The target, a GNAT-family acetyltransferase from Vibrio, has this sequence: MELQQLNKKQLHQLVVGGMNAELEFCDGSIPPSHVLNRSFQYAQSIMAEMWSLPYAMLYQDKVVGFCGFKNEPKTGEVEIGYNVAPQQQGRGLAKAAVKKLCDLAFTSDSVDNVVALISSTNIASLNVVKANKFVFEGFVIDDDNEELEKWILNKTSFT

The starting binder is a nanobody: QVQLQESGGGLVQAGGSLRLSCAASGTLFNILMQGWYRQAPGKEREFVATIDRDGDAYYADSVKGRFTISRDNAKNTVYLQMNSLKPEDTAVYYCAVKELEDPRSGTSKFYWGQGTQVTVSS

A model of the two together, with the target as the first chain:
């Protein structure tokens, strides 16, 4: 499984509901519209492309999902997100994507910790971050008053 | 209330040109992009052209090189210059604005005009 970062034009194609003719997408591999819109907003700012543009997850010549950063680093932290097409789940693809995102994030001197915020009921995502050696830090309340688990991977713990 | 008003549609012979205008009334915040979609009879509404906050323009492959989108921020107006028109361009053309309701989450809302008919005769 490999990551291929979209450029701004490719991201725009997804934002307007078009399929990129150069890529073949598994059903359900494209993230929700609000995720795409957030990234497209960042792509229209001074934010560096490594944080603003999403990464396509390529497996067997198809896009099986997307991953990326939910913001540029702040106070040494960057938050990640990902989705995998339902028919492609349970193959370790999200685990591999998270490892690759950590590799990318830790090339930046601005990042001390990679962060994932996960509902306690999302067992699959909890297992993904545990498999990547993230450590439970505690709970946070999101903007919708939902309690989420904060999981962190520190740069010094990353091999 | 935000309202979008299209103008400039009509009947034109193949190879001809039209210029569509879209004037916005009311206040828009956090515009993600604005532009044009079209819908031919019996087909789904499709992307034609948009312009983003940076002024970057984007075009569907079927219109690239023939259509030009531009914006006049002082007039809150977006234009679509349509050259070398083909019968396949016949559609109702809709002005659209996508506004970010919540920039942090990316939640957004579309505003649509009423549409303007473009008919290209062969």
């Amino acid at each position: 499984m490999e990551l291929q970062q979209l450029n701004k034009k490719q991201l725009h194609q997804l934002v307007v509901g078009g399929m990129n003719a150069e890529l073949e997408f598994c059903d359900g591999s494209i993230p929700p519209s609000h995720v795409l819109n957030r990234s497209f907003q960042y792509a229209q700012s001074i934010m560096a492309e490594m944080w603003s543009l999403p990464y396509a997850m390529l497996y067997q010549d198809k896009v099986v999902g997307f991953c990326g950063f939910k913001n540029e680093p702040k106070t040494g932290e960057v938050e990640i997100g990902y989705n995998v097409a339902p028919q492609q789940q349970g193959r370790g693809l999200a685990k591999a994507a998270v490892k690759k995102l950590c590799d990318l994030a830790f090339t930046s001197d601005s990042v001390d910790n990679v962060v994932a915020l996960i509902s306690s009921t999302n067992i699959a995502s909890l297992n993904v971050v545990k498999a990547n050696k993230f450590v439970f830090e505690g709970f946070v309340i999101d903007d919708d008053n939902e309690e989420l688990e904060k999981w962190i991977l520190n740069k010094t713990s990353f091999t | 209330q935000v309202q979008l008003q299209e103008s400039g549609g009509g009947l034109v012979q193949a190879g001809g040109s039209l210029r569509l205008s879209c004037a916005a009334s009311g206040t828009l915040f956090n515009i993600l992009m604005q532009g044009w979609y079209r819908q031919a009879p019996g087909k789904e509404r499709e992307f034609v052209a948009t312009i983003d906050r940076d002024g970057d323009a984007y075009y569907a492959d079927s219109v690239k090189g023939r259509f030009t989108i531009s914006r006049d921020n002082a007039k809150n107006t977006v234009y679509l210059q349509m050259n070398s028109l083909k019968p396949e361009d016949t559609a109702v053309y809709y002005c659209a604005v996508k506004e970010l309701e919540d920039p942090r989450s990316g939640t957004s809302k579309f505003y649509w005009g009423q549409g303007t008919q473009v008919t290209v005769s062969s």

The site is mostly helical. One stretch of the target presents the positive K8 and K9, then H12 and the hydrophobic V15 and V16. Another surrounds the aromatic F40 with H34, N37, R38, Q41, A43 and Q44, while a loop supplies the acidic D143. The nanobody meets this surface with all three CDR loops and some framework. Numbering is sequential along each chain, with no antibody scheme applied. All structures and outcomes here are a model's predictions, not laboratory measurements.

The first mutant makes the replacements D52L and Y58F in CDR2 and K98L in CDR3. D52 forms a salt bridge with target K8 and rests against F40 and Q44, Y58 lies against target H12 and F40, and K98 hydrogen-bonds to target N37 and the V15 backbone. Predicted binding is stronger, and this becomes the working design. L52 keeps F40 and Q44, F58 covers K9 and H12, and L98 only grazes the target. Removing charges near F40 may spare the cost of stripping away their water, while binder D54 and D56 still pair with K8. No single replacement can take the credit.

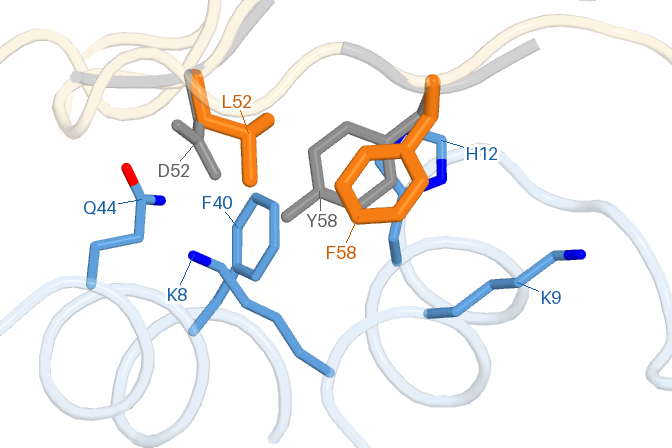
D52L and Y58F beside target K8, K9, H12, F40 and Q44, with old side chains gray, new ones orange and target residues blue. These views use one predicted model apiece and draw its polar contacts as dashes; some don't hold up in repeat predictions, and the text doesn't count them.

Next come R53Q in CDR2 and L100T and D102Y in CDR3. R53 makes a backbone hydrogen bond with target Q44, L100 leans on target Q41, and D102 sits near the like-charged target D143. The mutant is predicted to bind far worse. Q53 and T100 scarcely reach their partners, Y102 finds none, and binder L32, L52 and D54 lose contacts with Q44 or K8. This wider loosening probably outweighs any relief from charge repulsion.

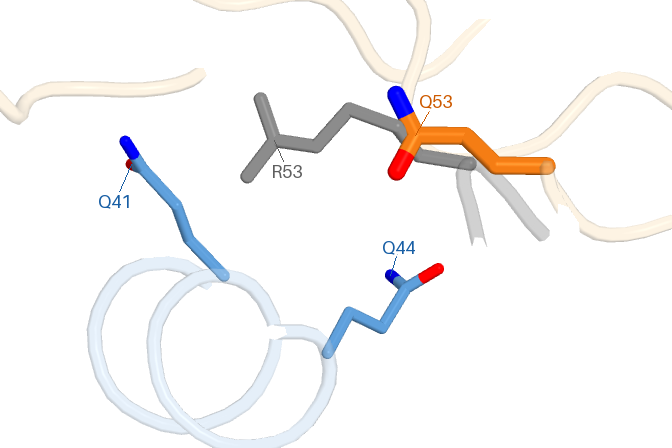
R53Q with target Q41 and Q44.

L32H changes CDR1, alongside P103D, S105N and T107N in CDR3. L32 nestles against target F40 and Q41, with a backbone hydrogen bond to Q44. The backbone of P103 bonds to target Q41, while S105 and T107 brush target H34. The result is far inferior by the score. H32 touches Q41 and Q44 but leaves F40, both backbone bonds vanish, and the asparagines add little. Losing the leucine's hydrophobic fit and the proline's rigidity could each contribute.

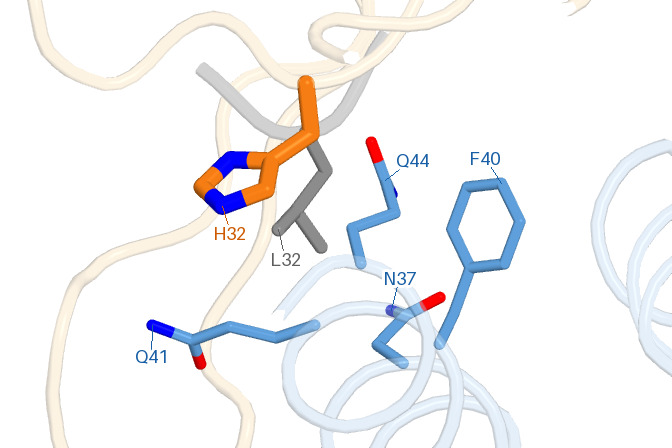
L32H among target N37, F40, Q41 and Q44.

Another mutant combines D54Y, D102S and G106D. In CDR2, D54 pairs with target K8 and also contacts Q44, including through a backbone hydrogen bond. D102 is near target D143, and G106 in CDR3 skims target H34, N37 and R38. Predicted binding is much weaker, and the model cannot place the nanobody reliably. Tyrosine cannot supply the salt bridge, which is one plausible cause.

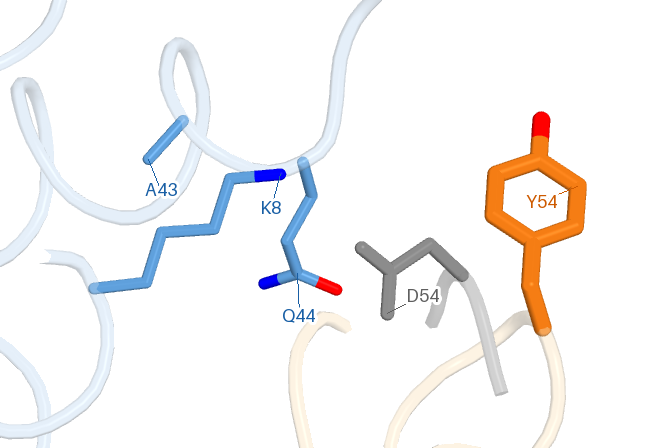
D54Y near target K8, A43 and Q44.

L32N, D102H and S105Q alter the leucine against target F40 and Q41, the aspartate near target D143, and a serine at the fringe of target H34 and R38. This mutant is far inferior by the score, with no trustworthy arrangement of the two chains. Asparagine is close to leucine in size but polar, so it may be a poor neighbor for the F40 ring.

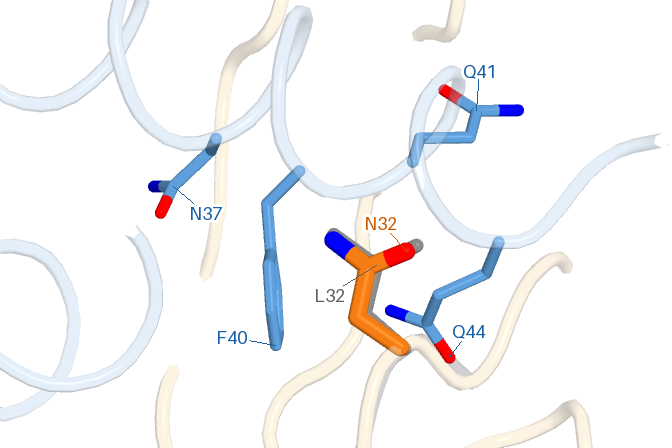
L32N with target N37, F40, Q41 and Q44.

The same leucine and aspartate change in L32Y and D102G, joined by G106V at the glycine skimming target H34, N37 and R38. The nanobody is predicted to bind much worse. Y32 hydrogen-bonds to target Q41 and holds Q44 but leaves F40, and G102 and V106 make only glancing contact. Binder D54 and P103 lose their backbone bonds, suggesting that the new side chains unsettle the neighboring loops.

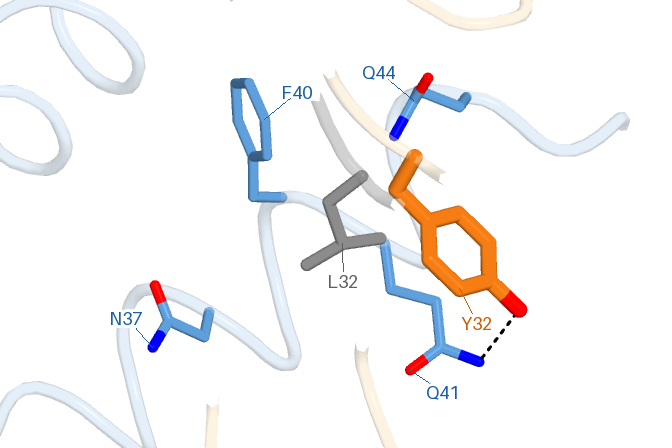
L32Y facing target N37, F40, Q41 and Q44.

T50I, R53K and D54F rework CDR2, with G106A in CDR3. T50 hydrogen-bonds to target H12, R53 and D54 engage target Q44, D54 also pairs with target K8, and G106 lies lightly on the helix around target N37. Predicted binding is far weaker. No dependable complex emerges, perhaps because isoleucine and phenylalanine lack the polar groups that held H12 and K8.

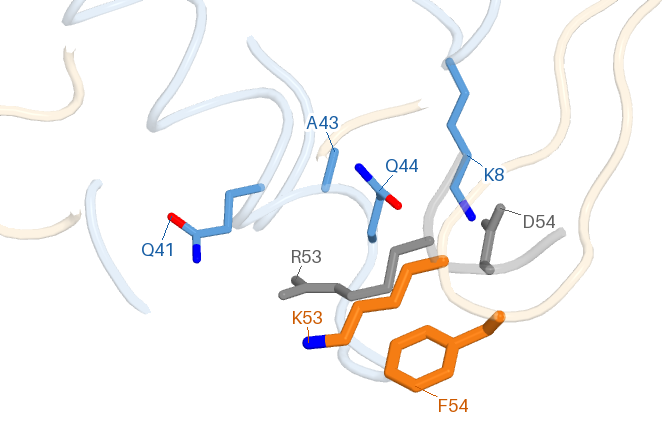
D54F and R53K near target K8, Q41, A43 and Q44.

The following mutant carries L32P, L100N and T107I. Both leucines rest on target Q41, L32 also meets target F40 and Q44, and T107 just reaches target H34. By the score it is greatly inferior, and its placement is uncertain. Proline has no backbone NH and restricts loop shape, so it may disturb the bond to Q44, while asparagine offers less nonpolar surface to Q41.

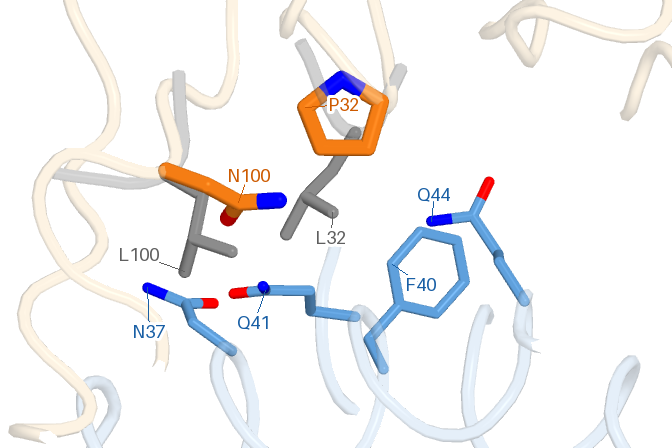
L32P and L100N beside target N37, F40, Q41 and Q44.

L32K, R53P and T107R replace two residues whose backbones bond to target Q44, L32 also lying on F40 and Q41, plus the threonine near target H34. This combination is predicted to bind far worse, and the model settles on no convincing orientation. A charge beside F40 or a proline in the CDR2 turn could be responsible.

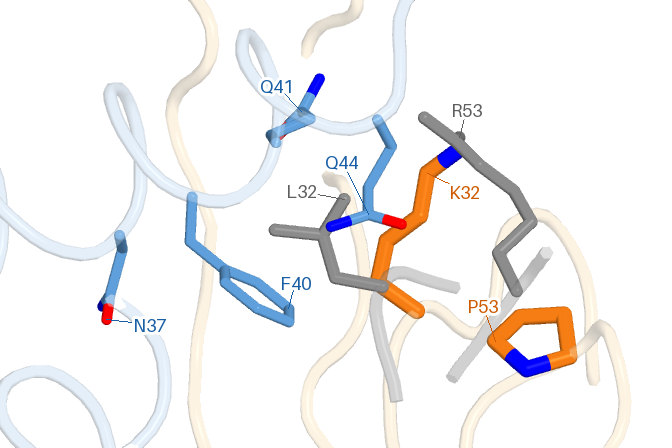
L32K and R53P with target N37, F40, Q41 and Q44.

T50V removes the hydroxyl from the threonine bonded to target H12. It comes with R104Y, at the CDR3 arginine that pairs with target D143, and S105A, at the serine near target H34 and R38. Predicted binding is weaker. V50 still touches H12 but cannot hydrogen-bond, Y104 only brushes target R38, and A105 stays peripheral. Binder L52 and F58 gain contact with target K8, apparently too little to repay the lost polar pairings.

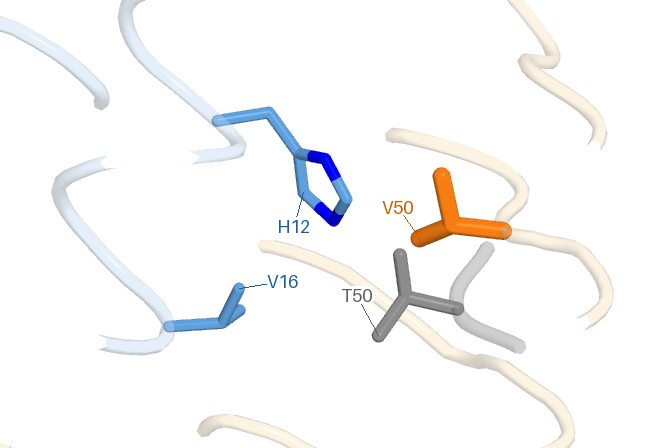
T50V beside target H12 and V16.

L32N returns with M33S, L52Y and F58I. L32, L52 and CDR1's M33 all touch target F40, M33 also reaches target V16, and F58 covers target K9 and H12. The mutant is far inferior by the score and has no reliable docking position. Making two neighbors of F40 polar and enlarging another probably disrupts the hydrophobic cluster around it.

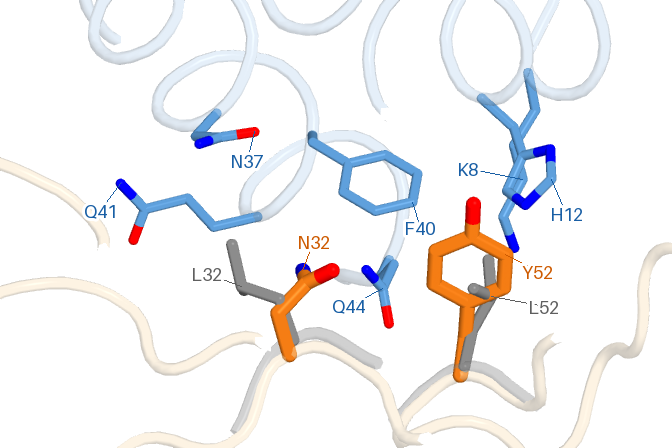
L52Y and L32N, laid onto the earlier design's pose, with target K8, H12, N37, F40, Q41 and Q44.

P103N, G106S and S108L all fall in CDR3. The backbone of P103 bonds to target Q41, G106 grazes target H34, N37 and R38, and S108 hydrogen-bonds to target N37. Predicted binding is much weaker. N103 still bonds to Q41 and S106 settles against R38, but L108 touches N37 without a hydrogen bond, and binder D54 loses its backbone bond to target Q44. Those losses, or a changed loop shape, may account for the drop.

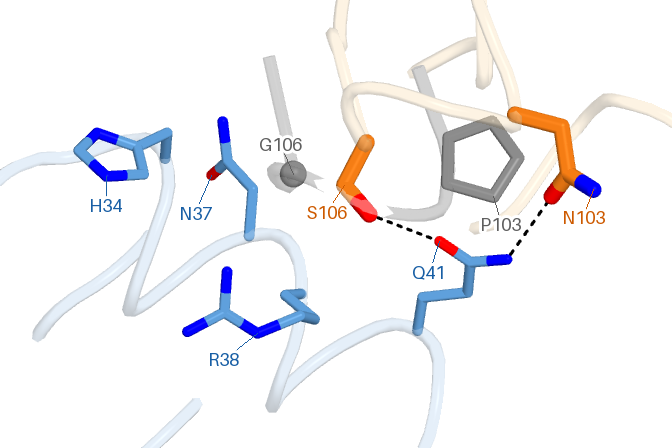
G106S and P103N near target H34, N37, R38 and Q41.

M33L, R53G, A57I and S105T span the three loops. M33 lies against target V16 and F40, the backbone of R53 bonds to target Q44, A57 has no lasting contact, and S105 brushes target H34 and R38. This mutant is predicted to bind better and becomes the working design. L33 keeps F40 but leaves V16, and binder L32 regains contact with target N37. G53 preserves the backbone bond, which evidently needs no arginine side chain. I57 remains off the target and T105 at its edge, so the contacts only partly explain the gain.

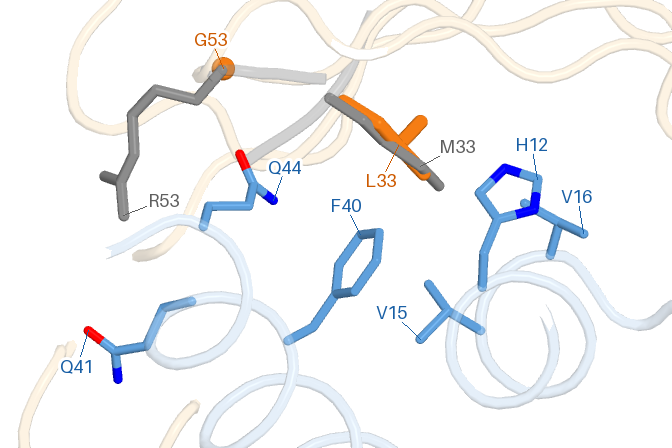
M33L and R53G with target H12, V15, V16, F40, Q41 and Q44.

On that background come L32E, D54Y, L100F and G106R. L32 now touches target N37, F40, Q41 and Q44, D54 holds target K8 and Q44, L100 rests on target Q41, and G106 skims target H34, N37 and R38. The outcome is far inferior by the score, with no credible binding geometry. Likely liabilities include a charge beside F40, the missing salt bridge, and an arginine near the positive R38.

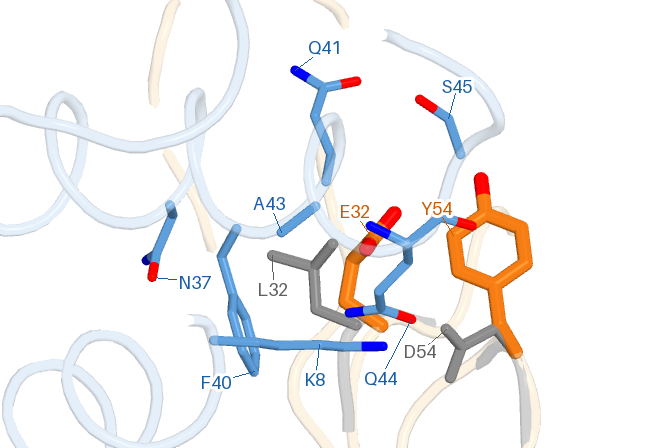
L32E and D54Y, laid onto the earlier design's pose, near target K8, N37, F40, Q41 and Q44.

L32H reappears with P103A, G106N and S108H. L32 and P103 make backbone bonds to target Q44 and Q41 respectively, S108 bonds to target N37, and G106 passes close to target R38. Predicted binding is far weaker. This time H32 retains F40 and the Q44 bond, N106 meets R38, and H108 bonds to Q41 instead of N37. However, A103 loses contact, binder L100 leaves Q41, and binder R104 loses its salt bridge with target D143, which points to a rearranged CDR3.

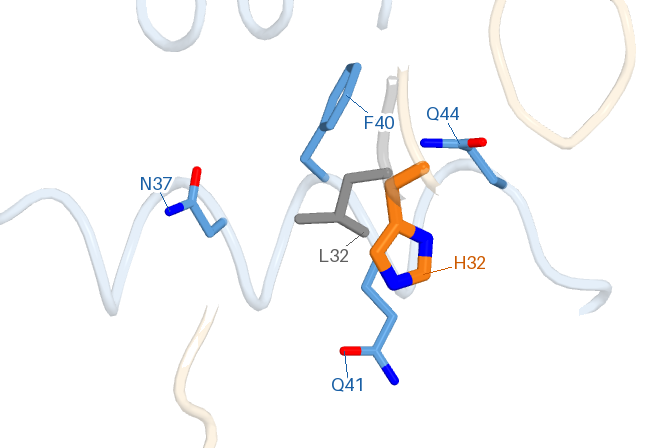
L32H against target N37, F40, Q41 and Q44.

I31V, G53H, F58E and L100M make up another mutant. I31 in CDR1 grazes target Q44, G53 bonds to it through the backbone, F58 covers target K9 and H12, and L100 rests on target Q41. It is predicted to bind much worse. V31 loses contact, H53 keeps the backbone bond, and M100 reaches target N37 and Q41, while binder P103 loses its Q41 bond. E58 touches H12 but forms no salt bridge with K9, so it seems to give up the ring's broad surface for little return.

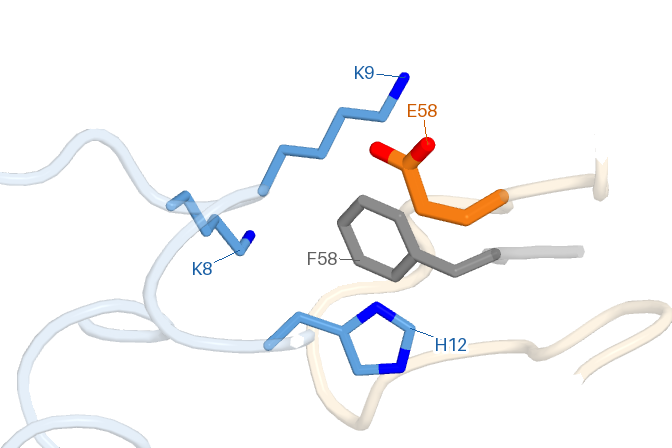
F58E beside target K8, K9 and H12.

The best design overall carries M33L, D52L, R53G, A57I, Y58F, K98L and S105T. It is predicted to bind far better than the starting nanobody, and its interface is modelled with confidence: QVQLQESGGGLVQAGGSLRLSCAASGTLFNILLQGWYRQAPGKEREFVATILGDGDIFYADSVKGRFTISRDNAKNTVYLQMNSLKPEDTAVYYCAVLELEDPRTGTSKFYWGQGTQVTVSS

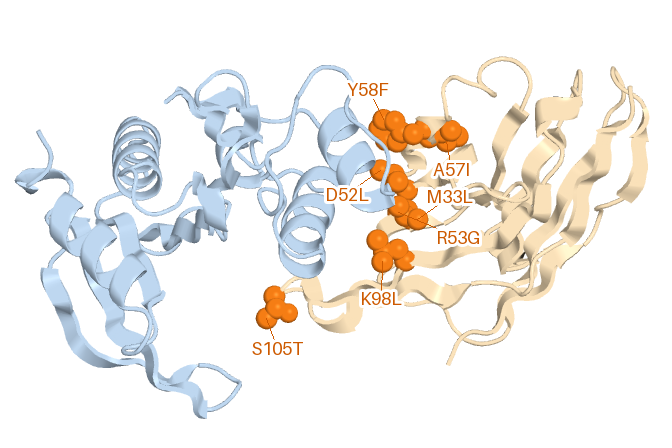
The whole final complex, with the target pale blue, the binder pale orange, and side chains that differ from the start as orange spheres.

The predictions favor a hydrophobic center with specific polar contacts around it. Binder L32, L33 and L52 surround target F40, and L100 rests on target Q41. Aromatic side chains cover the other helix, with binder F58 on target K9 and H12, F47 on H12 and V16, and Y37 on V16. Binder D54 and D56 supply negative charge for target K8, R104 supplies positive charge for target D143, and the small hydroxyl side chains of T50 and S108 bond to target H12 and N37. Backbone bonds from binder positions 32, 53 and 54 to target Q44, and from P103 to Q41, suggest that loop shape matters too.

The predictions discourage polar, charged, aromatic or proline replacements of binder L32, aromatic rings in place of D54, and removal of the T50 hydroxyl or R104 charge. Every mutant that changes L100, D102, P103 or G106 also scores lower, even where the original contact looks faint or unfavorable. Because replacements always come in groups, these are recurring patterns, and no position's effect is established on its own.